The target is ribonuclease H from the bacterial candidate phyla.

Target sequence: MEIVEIFTDGSCKGNPGPGGWAVTILNKGEDKPFAIIHGNTLHTTNNRMEMMAVIEALKYIEKNNLRNKKIILHSDSNLVVQTINLGWKRKKNLDLWCQFDSLNSDLSIEYVWVRGHANNRWNEFTDKIALDEAMRAQKESMKKGQVAQNPEPADQQQLF

Starting design, a minibinder: MRRLFEELELDLTPEERERAEEAAERYEEARRRAAEAGGRSEYVFESPLDFRLFLYYFFVLPR

Computed backbone of the complex, before any changes:
Amino acid sequence: MEIVEIFTDGSCKGNPGPGGWAVTILNKGEDKPFAIIHGNTLHTTNNRMEMMAVIEALKYIEKNNLRNKKIILHSDSNLVVQTINLGWKRKKNLDLWCQFDSLNSDLSIEYVWVRGHANNRWNEFTDKIALDEAMRAQKESMKKGQVAQNPEPADQQQLF
Amino acid sequence: MRRLFEELELDLTPEERERAEEAAERYEEARRRAAEAGGRSEYVFESPLDFRLFLYYFFVLPR
């Protein structure tokens, strides 16, 4: 059975602030991804972007019929990975957790924590894509005269 | 950054750099259209060269 590896990351300029997310998807053992997905949000938080990346990865799996493959999803967000794997209490971002649960219920994905900036090439690559998206959102936000505003005051850090 | 480029075989011929510059216009257009349609972009790489052209666009060319 072929193994699909997925790397997710989120980034935010300020917290809250303009943010980006990215997903890199490859067949294990190949030296290139076969797909990259990314996007941005003008006013968000780091944790929401980390979760959005995972959610969008799951949407890709469903849309592209990848559920029959062994899938390993890597994230450098300890909060996200341990909440999924160990059932940590979900205190914030319940809207995103609801979306995650709906998508994940029909999938069999191994969620693995990867230490950020620990020389994992695909995690570093995905981080750069997410950062680029956050910078694009920042530029767009400045054109509209928007300043960083809290979409969820004081609780954007996802305090579990 | 330079270490990541080396590991991903970013070293392109002049002809491949020209192709990356042409592709960059398509990448930016796709990102612009995606932003208009809900803010999500997707790239698919059919060959190792396709990915190296994207790397040159993303890490070398001004944007």

All structures and changes in binding described here are computed predictions; none has been measured.

The first candidate carries F59->Y, which pushes predicted binding sharply downward. F59, in the binder's second helix, rests against target F125 and K128. Tyrosine keeps the contact with K128 but loses F125, which suggests that a hydroxyl is poorly accommodated beside this aromatic part of the target. The starting design remains the running best.

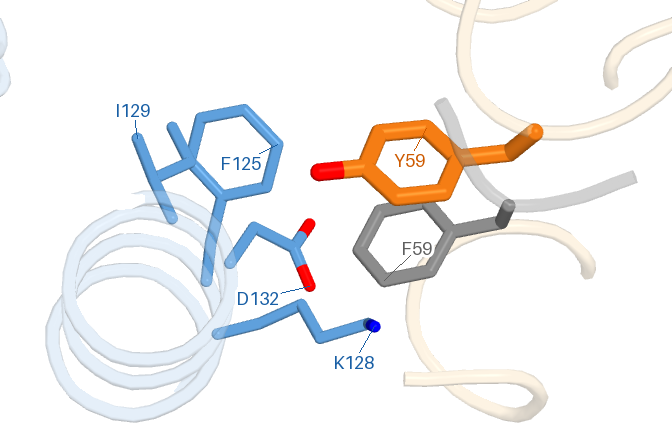
Close-up of F59->Y with target F125, K128, I129 and D132, showing the old side chain in gray, the new one in orange and target residues in blue. Dashes in these pictures mark polar contacts in a single prediction; the text counts only contacts that most of the models share.

In the presence of S41->P, modelled binding appears greatly diminished. S41 lies in the binder's strand, where it touches target H38 and pairs with it through a backbone hydrogen bond. The variant cannot be placed reliably on the target. Proline has no amide hydrogen and restricts the backbone, so it probably disrupts this strand pairing.

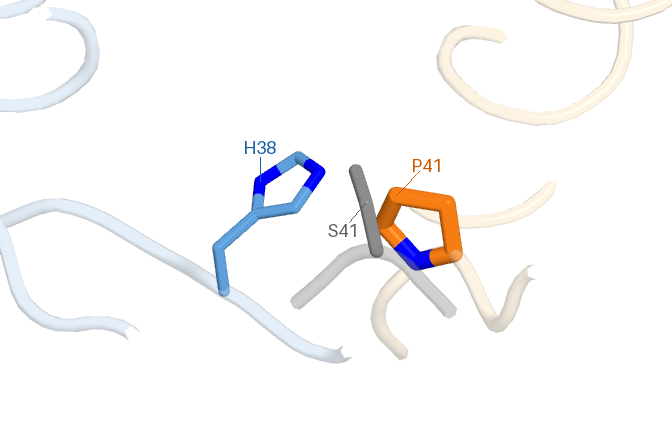
Close-up of S41->P with target H38.

The computed effect of E42->P on binding is strongly unfavorable. Binder E42, the next residue along the strand, leans on target Y60, and its replacement leaves the complex without a dependable model. Because it sits between S41 and Y43, which both hydrogen-bond to the target's backbone, distortion of the strand may matter more than the loss of Y60.

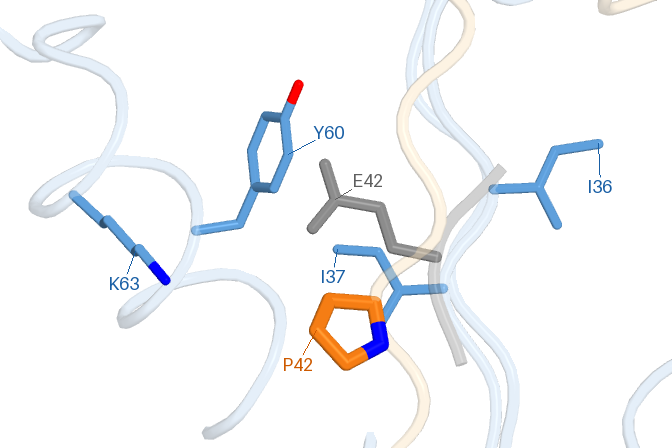
Close-up of E42->P with target I36, I37, Y60 and K63.

Taken alone, the E28->Y variant is expected to bind much less tightly than the running best. E28, in the binder's first helix, forms a salt bridge with target R136. Tyrosine replaces the negative charge with a bulky neutral ring, and no convincing bound arrangement emerges. The carboxylate may be especially useful here because binder R31 and R63 both bring positive charge close to R136.

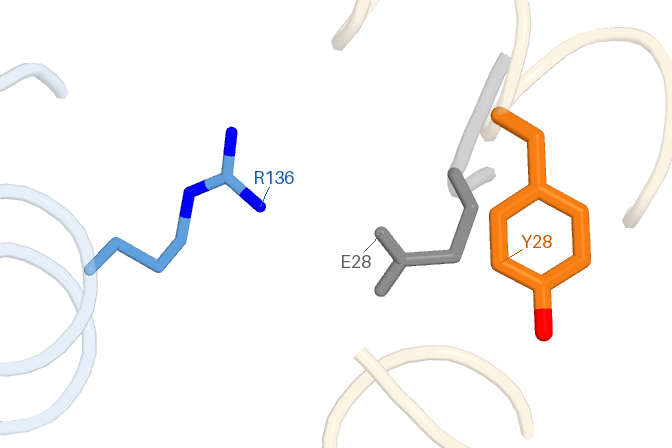
Close-up of E28->Y with target R136.

Relative to the running best, E7->D is predicted to favor complex formation. Binder E7 sits in a loop near the N-terminus and forms a salt bridge with target R121. The shorter aspartate preserves that bridge, while binder Y43 gains side-chain contact with target I36. A subtle adjustment of the fit is possible, but the contacts offer no clear cause. The swap is carried forward into the new running best.

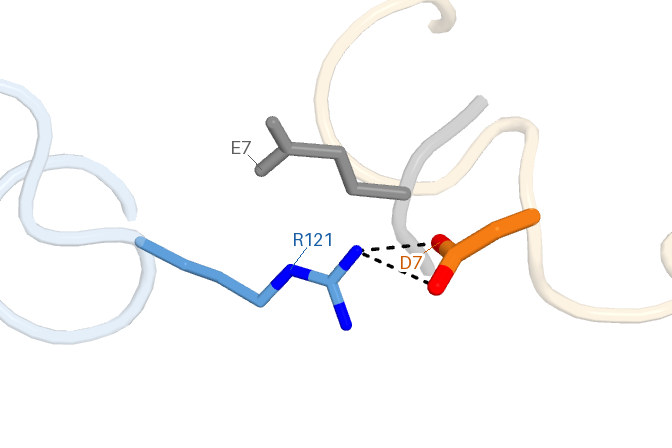
Close-up of E7->D with target R121.

The next candidate, R31->L, drives computed binding steeply downward. From the first helix, binder R31 forms salt bridges with target D132 and E133 and lies against H38 and R136. Leucine retains only the R136 contact. Elsewhere, binder F54 gains target I129 and binder Y43 loses its side-chain contact with I36. Removing the like charge beside R136 apparently cannot repay the loss of the salt bridges.

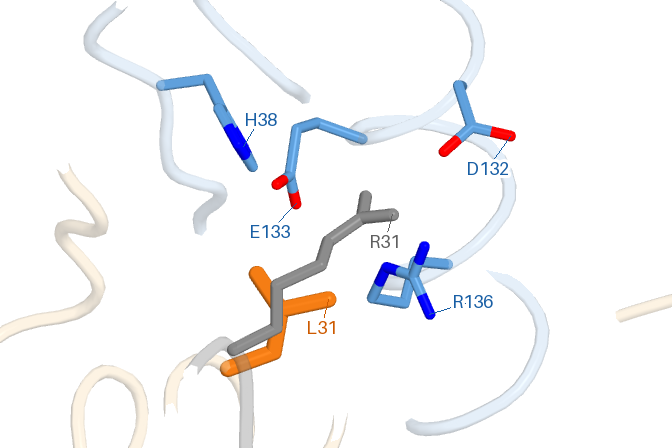
Close-up of R31->L with target H38, D132, E133 and R136.

With R31->Q present, predicted binding appears much weaker. Glutamine keeps the contacts with target H38 and R136 and adds a hydrogen bond to R136, and binder F54 again reaches target I129. The salt bridges to D132 and E133, however, are gone. Since a nonpolar and a neutral polar replacement both fare badly, the positive charge is probably what this acidic patch rewards.

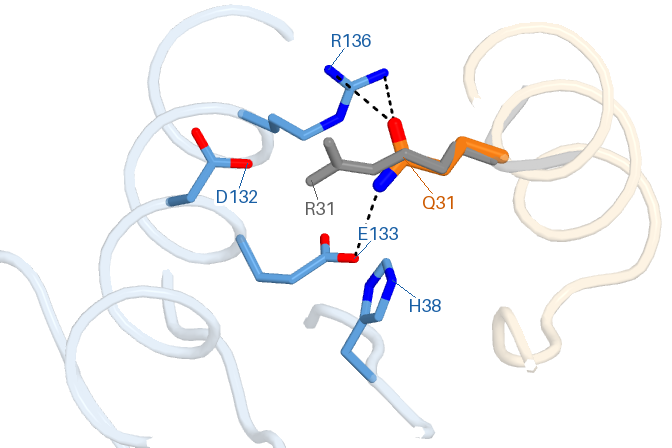
Close-up of R31->Q with target H38, D132, E133 and R136.

For F45->P, the modelled effect on binding is highly unfavorable. F45, in the binder's strand, lies across target P33, F34, A35 and I36, with backbone hydrogen bonds to K32 and F34. Proline keeps the bond to K32 and touches K32 and P33, but loses everything from F34 to I36. Binder F54 gains target I129 without rescuing the design. Both the missing ring and the broken strand pairing could contribute.

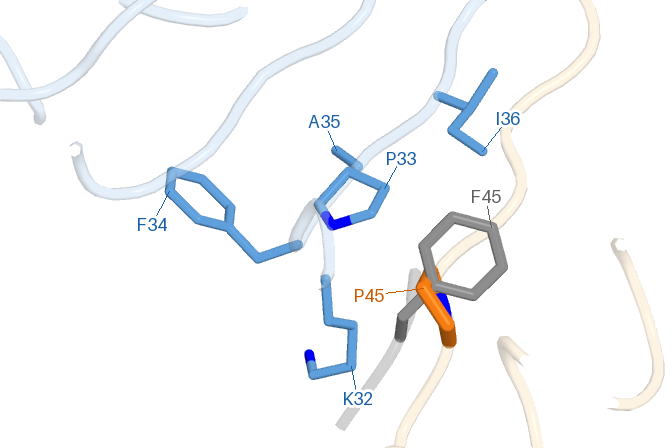
Close-up of F45->P with target K32, P33, F34, A35 and I36.

On its own, F51->Y is predicted to give a far weaker binder than the running best. F51, in the binder's second helix, nestles among target K32, P33, W122 and F125. Although the swap adds only a hydroxyl, the variant has no trustworthy placement on the target. This largely nonpolar site may lack either the room or a hydrogen-bonding partner for that group.

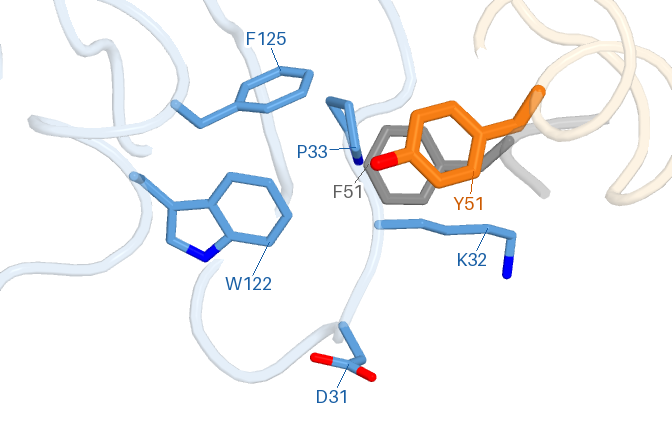
Close-up of F51->Y with target D31, K32, P33, W122 and F125.

Compared with the running best, F58->Y seems to disfavor complex formation in the prediction. F58, further along the same helix, contacts target K128, I129 and D132. Tyrosine loses K128 and forms a hydrogen bond to D132. Meanwhile, binder R31 loses its salt bridge to D132 and trades packing against target H38 for a hydrogen bond, and the bridge from binder D7 to target R121 disappears. The hydroxyl may be competing with R31 for D132, so that the new bond displaces a more valuable one.

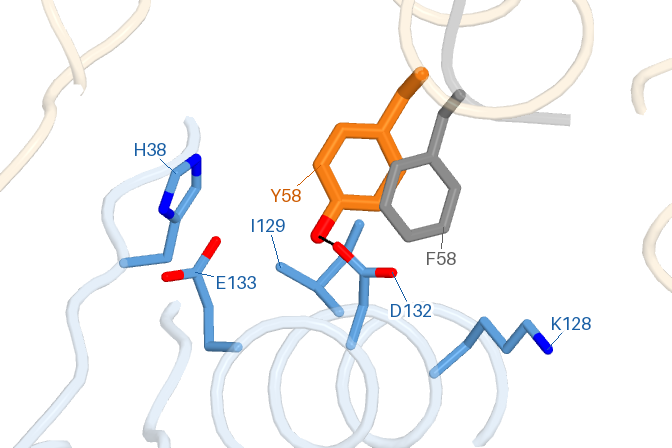
Close-up of F58->Y with target H38, K128, I129, D132 and E133.

The swap F51->N sends predicted binding far downward. Asparagine is small and polar, ill suited to replacing a ring that spans target K32, P33, W122 and F125, and the bound position becomes uncertain. Together with the tyrosine result, this suggests that the site prefers an aromatic side chain without polar groups.

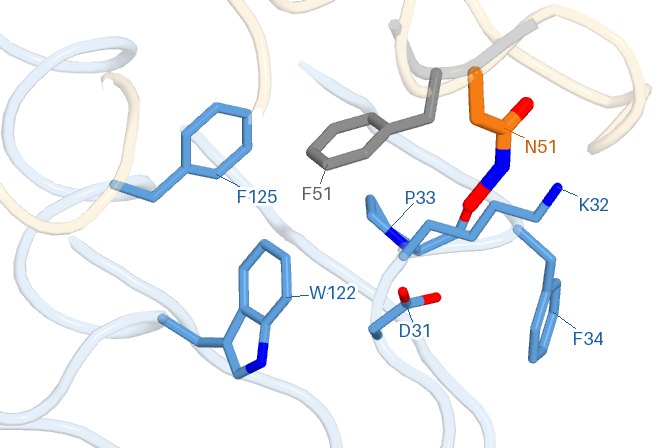
Close-up of F51->N with target D31, K32, P33, F34, W122 and F125.

In the presence of E28->D, computed binding appears diminished. Aspartate maintains the salt bridge to target R136, though the separate bridge between binder D7 and target R121 is lost. The penalty is milder than with tyrosine, consistent with a need for negative charge. Glutamate's longer reach may allow a better overall fit, but the local contacts do not show this.

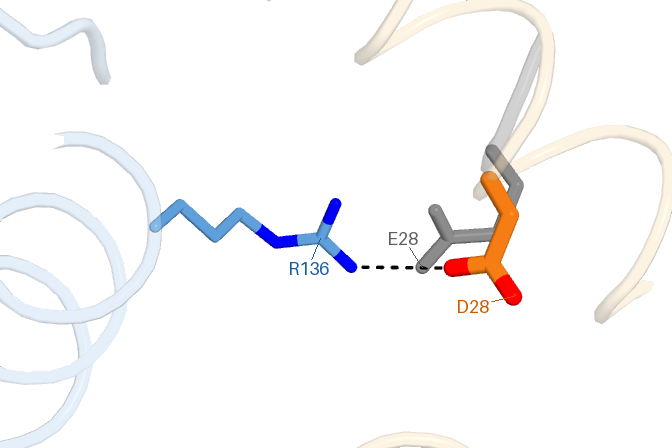
Close-up of E28->D with target R136.

The predicted effect of F45->Y on binding is strongly unfavorable. Tyrosine retains its contact and backbone hydrogen bond with target F34, but loses the bond to K32 and the packing against P33, A35 and I36. Binder P48 also comes away from target K32. As with proline, coverage of this stretch shrinks, implying that the close fit of the phenyl ring matters along with the backbone pairing.

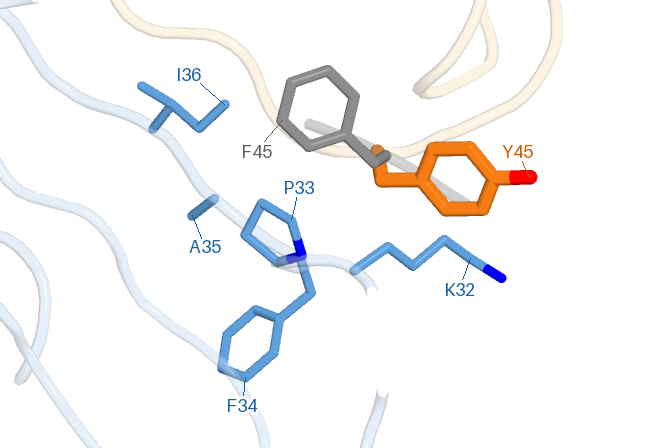
Close-up of F45->Y with target K32, P33, F34, A35 and I36.

By itself, the E46->Q variant is expected to bind about as tightly as the running best. Binder E46, in the loop after the strand, only grazes target K32, as does glutamine, so its charge seems to contribute little. The binder shifts on the target, losing the bridge from its D7 to R121 and the packing of its F45 against F34, with no clear net cost. The swap is not retained.

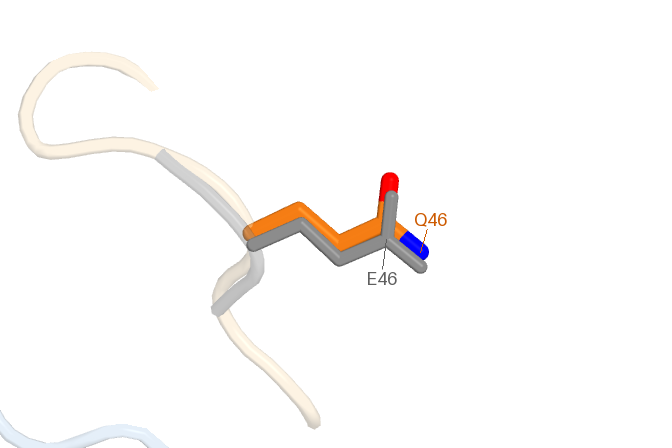
Close-up of E46->Q, with no target residue near enough to be drawn.

Relative to the running best, D7->P is modelled as favoring complex formation. Proline gives up the salt bridge to target R121 and makes no persistent contact of its own, but binder E9 now bridges to R121. Binder E42 and L55 lose their contacts with target Y60 and F125, respectively. Proline may shape the loop so that E9 can take over. Since both aspartate and proline improve on glutamate, loop geometry may count for more than charge at this position. This candidate becomes the running best.

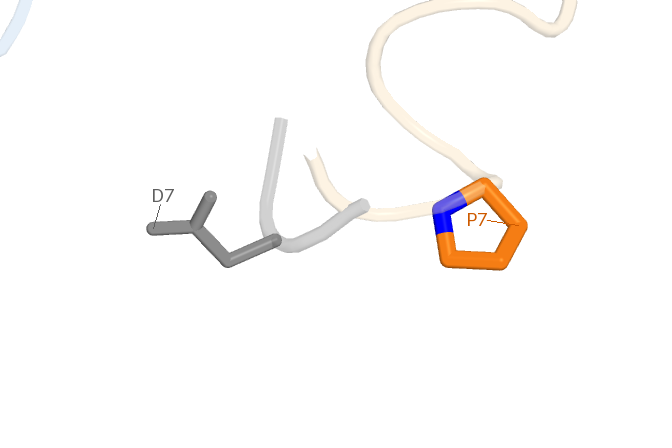
Close-up of D7->P, with the old binder laid onto the new pose and no target residue near enough to be drawn.

Introducing F51->A lowers predicted binding drastically. Alanine is nonpolar but too short to replace the ring's contacts with target K32, P33, W122 and F125, and the complex is no longer modelled with confidence. Alongside tyrosine and asparagine, it indicates that the site probably needs both bulk and nonpolar character.

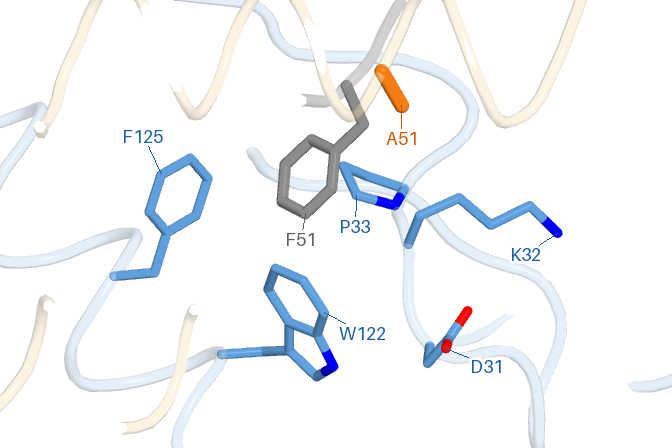
Close-up of F51->A with target D31, K32, P33, W122 and F125.

With R40->E in place, modelled binding appears severely diminished. R40, in the loop just before the binder's strand, lies against target W21 and I37 and forms a salt bridge with E56, despite the nearby positive charge of K63. The variant finds no reliable position on the target. Glutamate might have complemented K63, but it would repel E56 and offer less surface to W21 and I37, which likely outweighs that benefit.

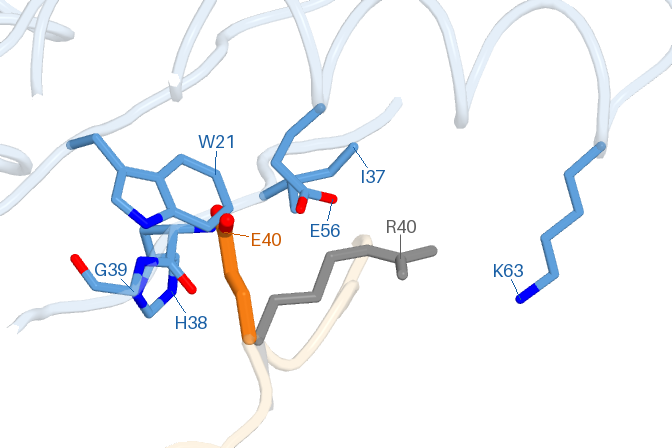
Close-up of R40->E, with the variant laid onto the earlier design's pose, showing target W21, I37, H38, G39, E56 and K63.

The best design overall differs from the start only by E7->P, reached by way of aspartate. Its predicted binding is far better than that of the starting design, and its interface is modelled with confidence.

Final sequence: MRRLFEPLELDLTPEERERAEEAAERYEEARRRAAEAGGRSEYVFESPLDFRLFLYYFFVLPR

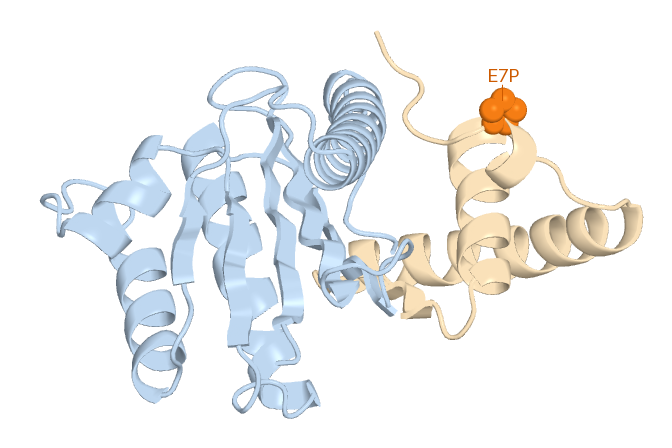
The whole final complex, with the target in pale blue, the binder in pale orange and the side chain that differs from the start as orange spheres.

The predictions favor a binder that pairs a strand with target F34 to H38, through the backbone of S41, Y43 and F45, and covers the neighboring nonpolar surface with phenylalanines. Binder F45 suits target P33 to I36, F51 suits the site bounded by P33, W122 and F125, and F58 and F59 together cover F125, K128 and I129. Tyrosine is disfavored at each of these positions, as are small or polar side chains at 51 and proline at 41, 42 and 45.

Around this core, the predictions favor matched charges: arginine at binder position 31 for target D132 and E133, arginine at 40 for E56, and glutamate rather than aspartate at 28 for R136. Removing or reversing these charges is best avoided, whereas position 46 tolerates glutamine. In the N-terminal loop, proline is the preferred residue among those tried at 7. In the final model, binder E9 pairs with target R121, while binder L4 lies against R121, E124 and K128 and binder F5 against R121, W122 and F125, although these loop contacts have not been tested by swaps of their own.